Designing a minibinder against L-fucose mutarotase

Our target is L-fucose mutarotase from Acidobacteriota: MKKSAPKKSRVSKKNKRYCLTLDLKNDPKLIAEYKKYHEKIWPEITRSITGSGIVDLEIYLLGTRMFMIMEVNGKFSFEAKSKADESNPKVQEWEQLMWKFQQPLPQAKPGQKWMLMDRIFKLES

We start from this 84-residue minibinder: SRKERLQREFRRLAREAIKYWDLAGDEELAVYFALGPGPHLYSLEVMDALAEEVEEAAKRHPEYREEFERLAREMRRIIRELRQ

The predicted pose of the binder on its target:
């Protein structure tokens, strides 16, 4: 039997934005190949991303350091994304391929890749 | 197999931990395990790290203490069985 009521609830009608970072291995050939894969991303990956409630996703690169900004709607949850990814063979294949290029940050814990960044300033109007 | 069944059970517990971390506002930990190693690549090292974070989460988030304590106990049982 599963308890249905959370002790803390969150209600939001506004999209949420996540800012994350990860490195690439310092090899020019691997970096160029990584960028090429993102010029024409596999259609199955696009469908998985949009199907998870991610309404926008951009990745930026400076040297070997990447920054990802990911905007999600109310459909999105990290639990649901994890479940969907586990059962999608193309997502699993894509993630295995990405390991070829990606480099965990020096402060990464076991298995950690993309890391959430703290917002240290927001201009309020 | 027994190993595959235990690994599937562990992954289900991990997803439940991700849910409670997100609900508790611990998005850093939710991201760590939702966007980190794929479920098929969990090593005992990663499983130990997850169980430890769940144990610490019970202390940090008393509103979900019972949930996190249950998850931690089940995770530790699976880890012990996998090491046998």
């Amino acid at each position: 039997m599963k308890k249905s009521a959370p002790k803390k609830s969150r209600v939001s009608k506004k999209n949420k934005r996540y800012c994350l970072t990860l490195d690439l291995k310092n090899d020019p050939k691997l970096i160029a190949e990584y960028k090429k894969y993102h010029e024409k991303i596999w259609p199955e990956i696009t469908r998985s991303i949009t199907g998870s409630g991610i309404v926008d996703l951009e990745i930026y690169l400076l040297g070997t350091r990447m920054f990802m900004i990911m905007e999600v709607n109310g459909k999105f949850s990290f639990e649901a994304k994890s479940k969907a990814d586990e059962s999608n063979p193309k997502v699993q294949e894509w993630e295995q391929l990405m390991w070829k290029f990606q480099q965990p940050l020096p402060q990464a814990k076991p298995g950690q890749k993309w890391m959430l960044m703290d917002r240290i300033f927001k201009l309020e109007s | 197999s027994r190993k595959e069944r235990l690994q599937r059970e562990f992954r289900r517990l991990a997803r439940e931990a991700i849910k409670y971390w997100d609900l508790a506002g611990d998005e850093e930990l939710a991201v760590y395990f939702a966007l980190g190693p794929g479920p098929h690549l969990y090593s005992l090292e990663v499983m130990d790290a997850l169980a430890e974070e769940v144990e610490e989460a019970a202390k940090r988030h008393p509103e979900y203490r019972e949930e996190f304590e249950r998850l931690a106990r089940e995770m530790r049982r699976i880890i012990r069985e996998l090491r046998q």

Every structure and change in binding here is a computed prediction, and none is measured.

Round one makes E28D, V31Y and E53N in the starting design, our first baseline. Binder Val31 sits against target Leu20, Phe78 and Leu116, Glu28 grazes that same Leu116, and Glu53 forms a salt bridge with target Lys109. The prediction is a looser binder, so we keep the baseline. Tyr31 adds target Trp114, Asp28 stays peripheral, and Asn53 trades the bridge for a hydrogen bond. Tyrosine may be too bulky for valine's hydrophobic spot.

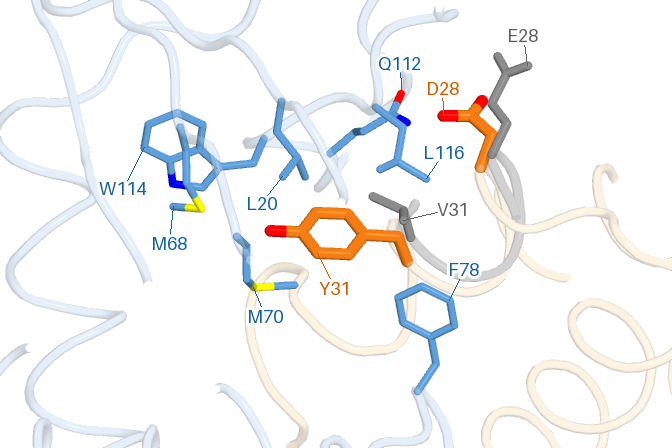
V31Y and E28D near target Leu20, Phe78, Trp114 and Leu116, with old side chains gray, new ones orange and target residues blue. Here and below, any dashes link polar atoms that lie close in one sampled model; the text counts only contacts that most of the models share.

Round two tries I18L, A34L and Y64M. Binder Ile18 and Ala34 both touch target Phe78, while Tyr64 has no lasting contact. This form is predicted to grip less tightly. Leu18 keeps isoleucine's partners, and Leu34 extends to target Lys81 and Ser82, possibly crowding a snug fit.

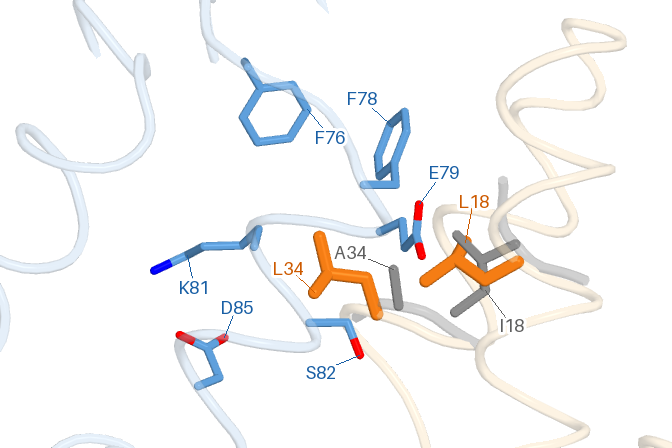
A34L and I18L near target Phe78, Glu79, Lys81 and Ser82.

Round three combines A24V, away from the interface, with A34S against target Phe78 and E53R at the bridge to target Lys109. If tested, it is expected to come out far behind the baseline. Ser34 brings a polar hydroxyl to the aromatic ring, and Arg53 puts a positive charge beside the lysine. Either could be costly.

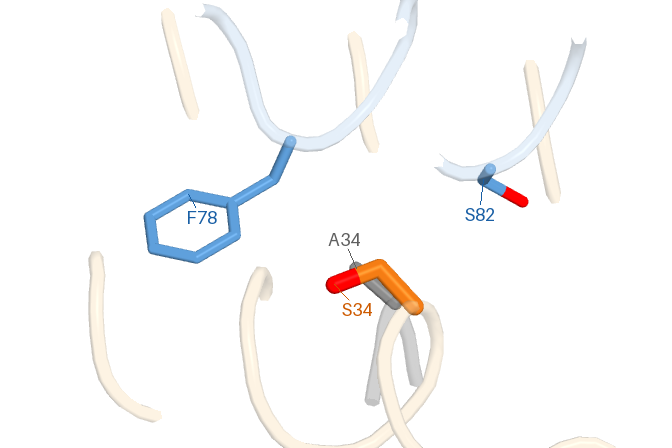
A34S beside target Phe78 and Ser82.

Round four makes Y32F, L35Y and, outside the interface, E66K. Binder Tyr32 hydrogen-bonds to the backbone of target Pro110, and Leu35 rests on target Lys81. Predicted binding is much looser. Phe32 lacks the hydroxyl for that bond, while Tyr35 spreads to target Met70, Phe78 and Trp114. The missing bond or the added bulk may be responsible.

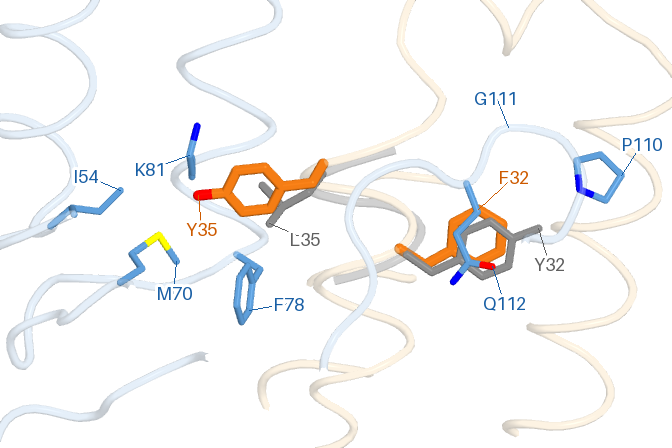
L35Y and Y32F near target Met70, Phe78, Lys81 and Pro110.

Round five brings R15N, Y32L and H40S. Binder Arg15 pairs with target Glu86, Tyr32 holds the target's Pro110 loop, and His40 meets target Gln92. The modelled grip weakens. Asn15 hydrogen-bonds to target Ser82, Leu32 lies against target Gln112 and Met115, and Ser40 makes only glancing contact. These probably cannot replace the lost salt bridge and backbone bond.

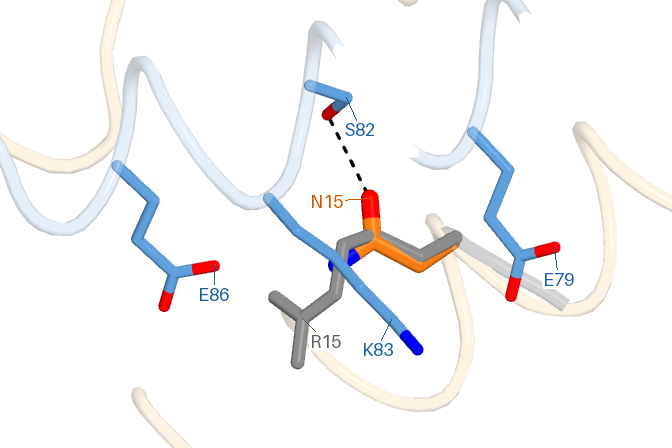
R15N near target Ser82, Lys83 and Glu86.

Round six tries E27H, G36K and E45I. Binder Glu27 bridges to target Lys16 and hydrogen-bonds to target Tyr18, Gly36 skims target Gly111 and Lys113, and Glu45 touches target Pro110. We would expect this variant to trail the baseline badly. His27 loses both polar links, Ile45 keeps the proline contact, and Lys36 meets target Lys113. Replacing glycine at a helix end may strain the backbone, though nothing isolates that effect.

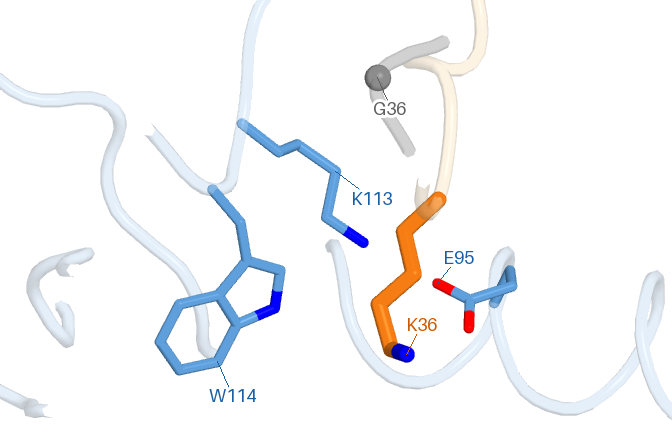
G36K near target Glu95, Lys113 and Trp114, with the old binder laid onto the new pose.

Round seven makes A34I against target Phe78, P39N against target Glu86, and P62W off the interface. The binder is predicted to be far looser. Ile34 reaches target Lys81, binder Leu35 shifts from there to target Trp114, and Asn39 meets target Gln92. A branched side chain may fit poorly at 34, and losing proline may slacken the loop.

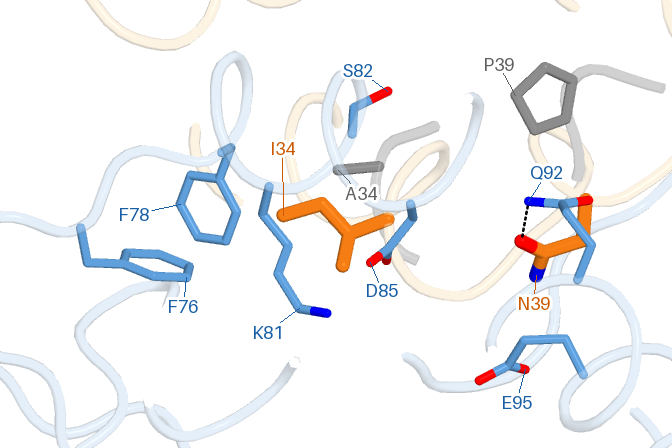
A34I and P39N near target Phe78, Lys81 and Gln92.

Round eight changes three neighbours, with A30L, V31E and Y32S. Binder Ala30 and Val31 cover target Phe78, and Tyr32 holds the target's Pro110 loop. This form is predicted to grip far less tightly. No reliable pose emerges, so we have no contacts to read, but burying glutamate in a hydrophobic patch is a plausible cause.

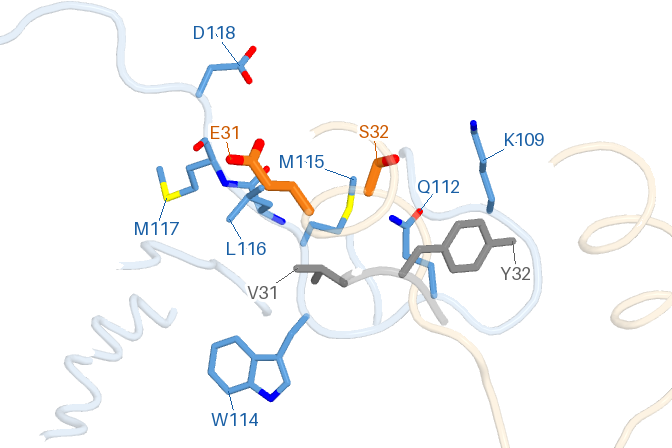
V31E and Y32S laid onto the earlier pose, near target Lys109, Gln112, Trp114 and Leu116.

Round nine tries Q7R, R11Q and V46I. Binder Gln7 has no steady partner, Arg11 bridges to target Glu86, and Val46 touches target Pro110. In a test, we would expect it to fall behind the baseline. Ile46 adds target Gly111, but Gln11 hardly reaches the glutamate, suggesting that the charge pair matters.

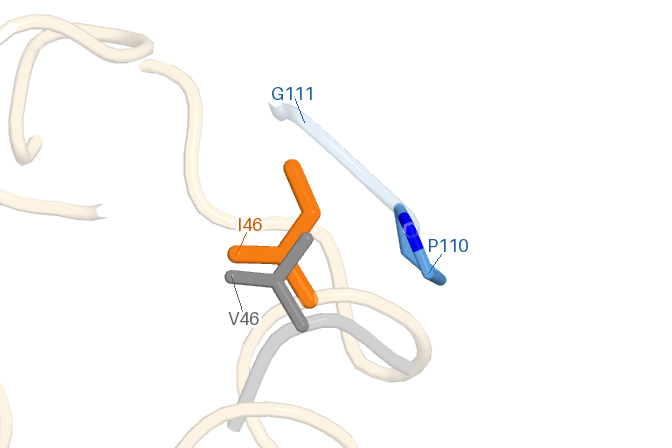
V46I beside target Pro110 and Gly111.

Round ten makes R15K, E27D and E53L, at the salt bridges to target Glu86, Lys16 and Lys109 respectively. The computed result is looser binding. Lys15 preserves its bridge, while the shorter Asp27 loses its own and lies against target Tyr18 and Phe78. Leu53 only brushes its lysine. The lost bridges, or a carboxylate beside the phenyl ring, could explain this.

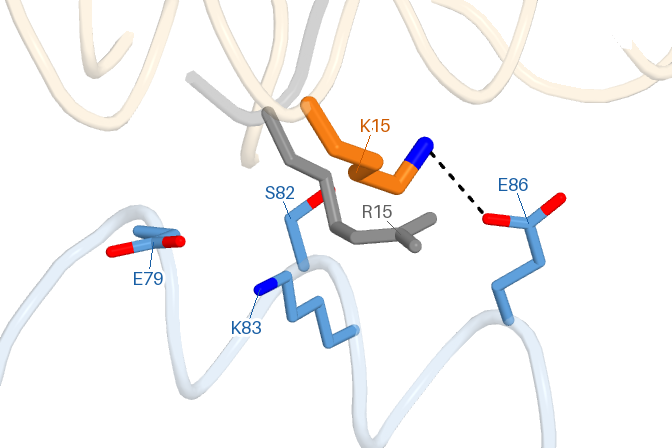
R15K near target Lys83 and Glu86.

Round eleven brings A34Q against target Phe78, L35E against target Lys81, and E63D outside the interface. The predicted grip is much weaker. Gln34 gains a hydrogen bond to target Asp85, but Glu35 lands near target Glu95. Repulsion between those glutamates, perhaps with crowding at 34, seems to outweigh the gain.

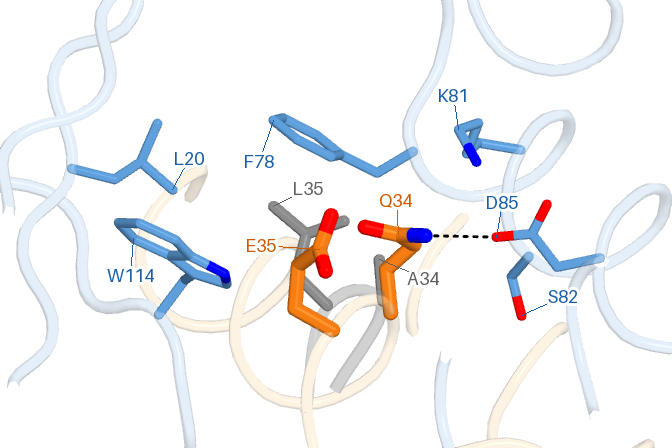
L35E and A34Q near target Phe78, Lys81, Asp85 and Trp114.

Round twelve tries Y32H, A49P and E66Y. Binder Tyr32 and Ala49 both touch target Pro110, while Glu66 has no steady partner. If tested, it is expected to finish behind the baseline. His32 bonds to the backbone of target Leu116 instead, and binder Ala30 leaves target Phe78. Pro49 keeps its contact but may distort its helix.

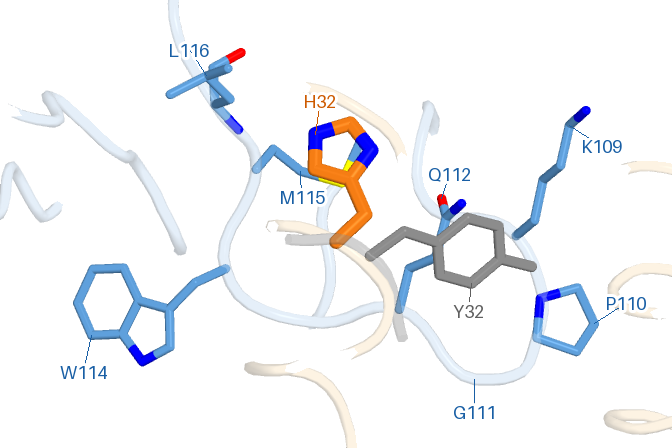
Y32H near target Pro110, Gln112, Met115 and Leu116.

Round thirteen makes K19R, D22E and R60K. Binder Lys19 touches target Glu79, Asp22 just reaches target Ser77 and Phe78, and Arg60 lies off the interface. The prediction is a tighter binder, and all three substitutions enter the baseline. Arg19 keeps the same partner, while Glu22 hydrogen-bonds to the backbone of target Phe78 and Glu79. Its extra methylene probably gives the carboxylate the reach it needs, although it is not tested alone.

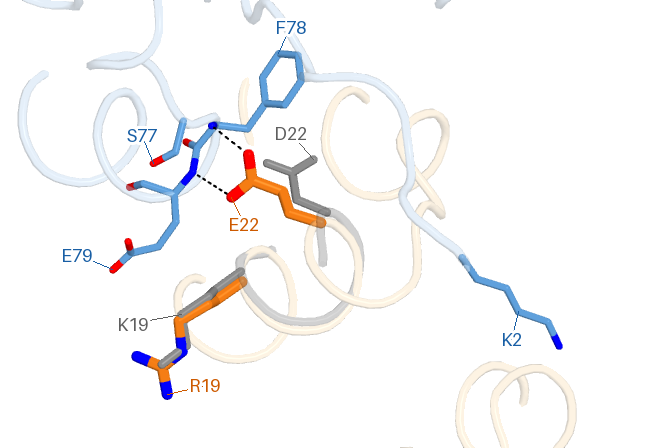
D22E and K19R near target Ser77, Phe78 and Glu79.

Round fourteen tries R19E and E22M at those same contacts, plus E28D at the edge of target Leu116. This form is predicted to hold far less tightly. Met22 still touches target Phe78 but loses the backbone bonds, and Glu19 sets an acid against target Glu79. Both plausibly hurt, while Asp28 remains marginal.

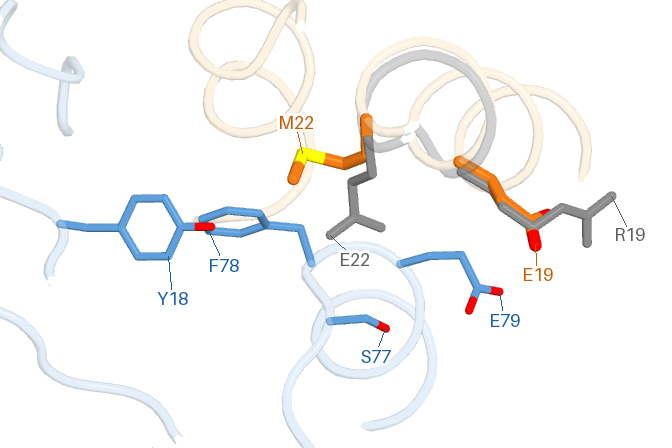
E22M and R19E near target Tyr18, Ser77, Phe78 and Glu79.

Round fifteen makes W21F, L41M and S43G, at binder positions with no lasting target contact. We would expect it to come out ahead, and it becomes the baseline. Met41 now lies against target Trp99, Gly111 and Lys113, while binder His40 leaves target Gln92. Flexible methionine may supply useful new packing, though Phe21 and Gly43 could help indirectly by shaping the binder.

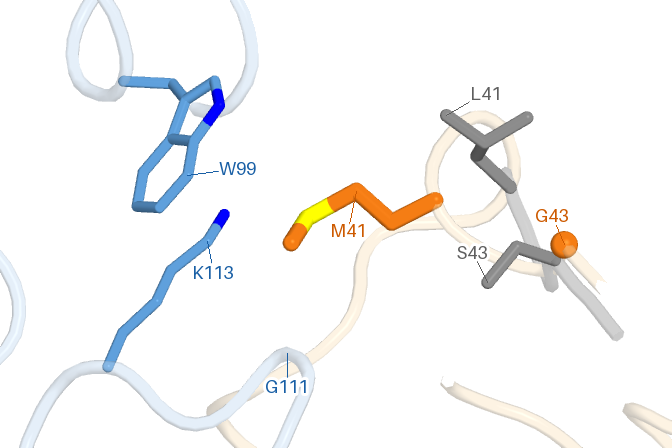
L41M and S43G near target Trp99, Gly111 and Lys113.

Round sixteen brings R15Y at the bridge to target Glu86, V31R in the patch around target Leu20, and Y32F at the bond to target Pro110. Predicted binding is far looser. There is no dependable pose to inspect, but a charge in that hydrophobic patch, along with the removal of polar links, is a likely explanation.

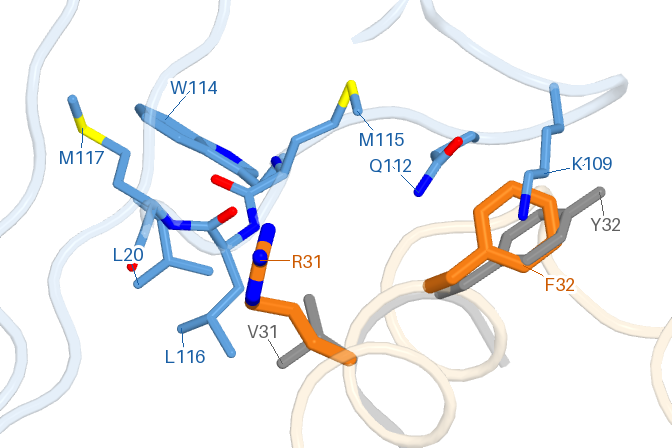
V31R and Y32F laid onto the earlier pose, near target Leu20, Lys109, Trp114 and Leu116.

Round seventeen tries R15K, E27G and E53L, again at the bridges to target Glu86, Lys16 and Lys109. This form is predicted to grip about as tightly, and the baseline stays. Lys15 keeps its bridge, Gly27 gives one up, and Leu53 rests against the target's Lys109 without a charge pair. So the bridges from 27 and 53 look dispensable here. Aspartate may have been the trouble in round ten, but the baseline also differs.

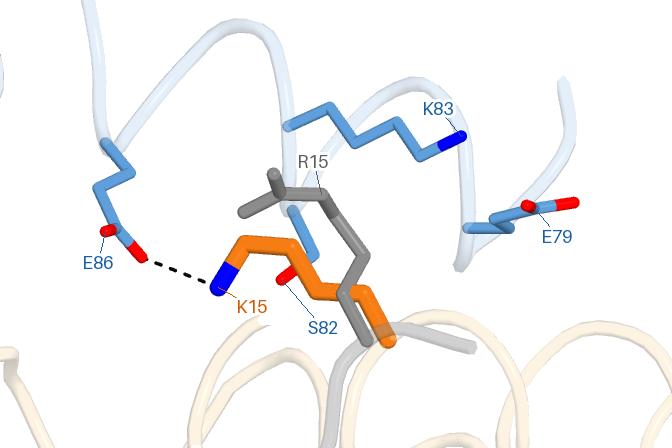
R15K near target Ser82, Lys83 and Glu86.

Round eighteen makes R19F, A30E and Y32D, where the old residues meet target Glu79, Phe78 and Pro110 respectively. If tested, it is expected to land far behind the baseline. The pose is too uncertain to interpret, though new acids beside a largely hydrophobic surface would probably be costly to bury.

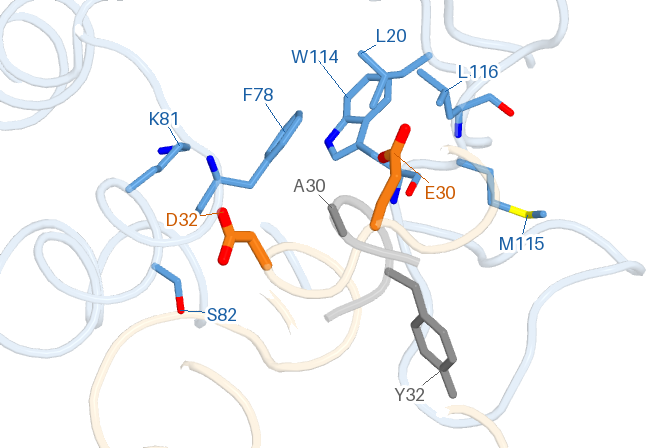
Y32D and A30E laid onto the earlier pose, near target Leu20, Phe78, Trp114 and Leu116.

Round nineteen tries R15A, R19A and A30K, where the old residues meet target Glu86, Glu79 and Phe78 respectively. The prediction is a much looser binder. Ala15 loses the salt bridge, Ala19 scarcely reaches its partner, and Lys30 hydrogen-bonds to target Tyr18. Binder Glu22 also loses hold of target Ser77 and Phe78, which suggests the first helix is less well anchored.

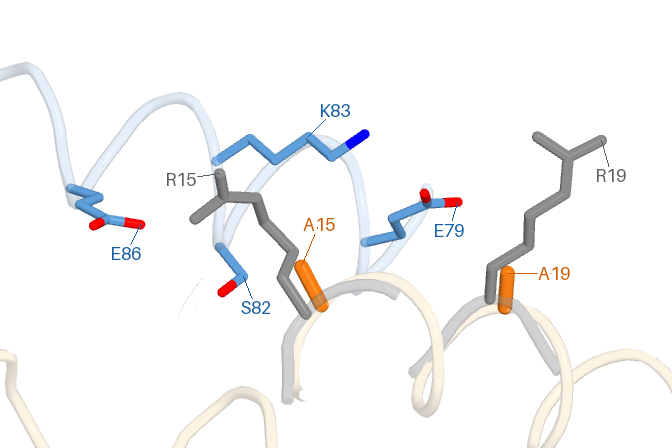
R15A and R19A near target Glu79, Lys83 and Glu86.

The best design overall comes from round fifteen and carries K19R, W21F, D22E, L41M, S43G and R60K. It is predicted to bind far better than the start, with a confidently modelled interface.

Here is its sequence: SRKERLQREFRRLAREAIRYFELAGDEELAVYFALGPGPHMYGLEVMDALAEEVEEAAKKHPEYREEFERLAREMRRIIRELRQ

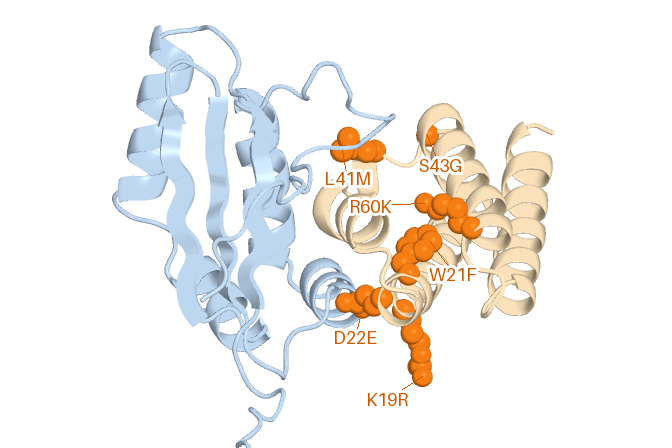
The final complex, with the target pale blue, the binder pale orange and side chains that differ from the start as orange spheres.

So what does this target want? Substitutions always come in groups here, so each preference is an inference. Around target Phe78, the predictions favor compact nonpolar residues, namely binder Ala30, Val31 and Ala34, flanked by Ile18 and Leu35. They favor hydrogen bonds to the target backbone, from binder Glu22 to target Phe78 and Glu79, and from binder Tyr32 to target Pro110. They also favor positive side chains at binder positions 11, 15 and 19, facing target Glu86 and Glu79, and methionine at 41 reaching target Trp99. Binder positions 27 and 53 appear more forgiving.

The predictions disfavor charge at binder positions 30 and 31, anything larger than alanine at 34, and replacing Tyr32 or Gly36. They also argue against an acid at 19 or 35, or a base at 53, where each faces a like charge on the target.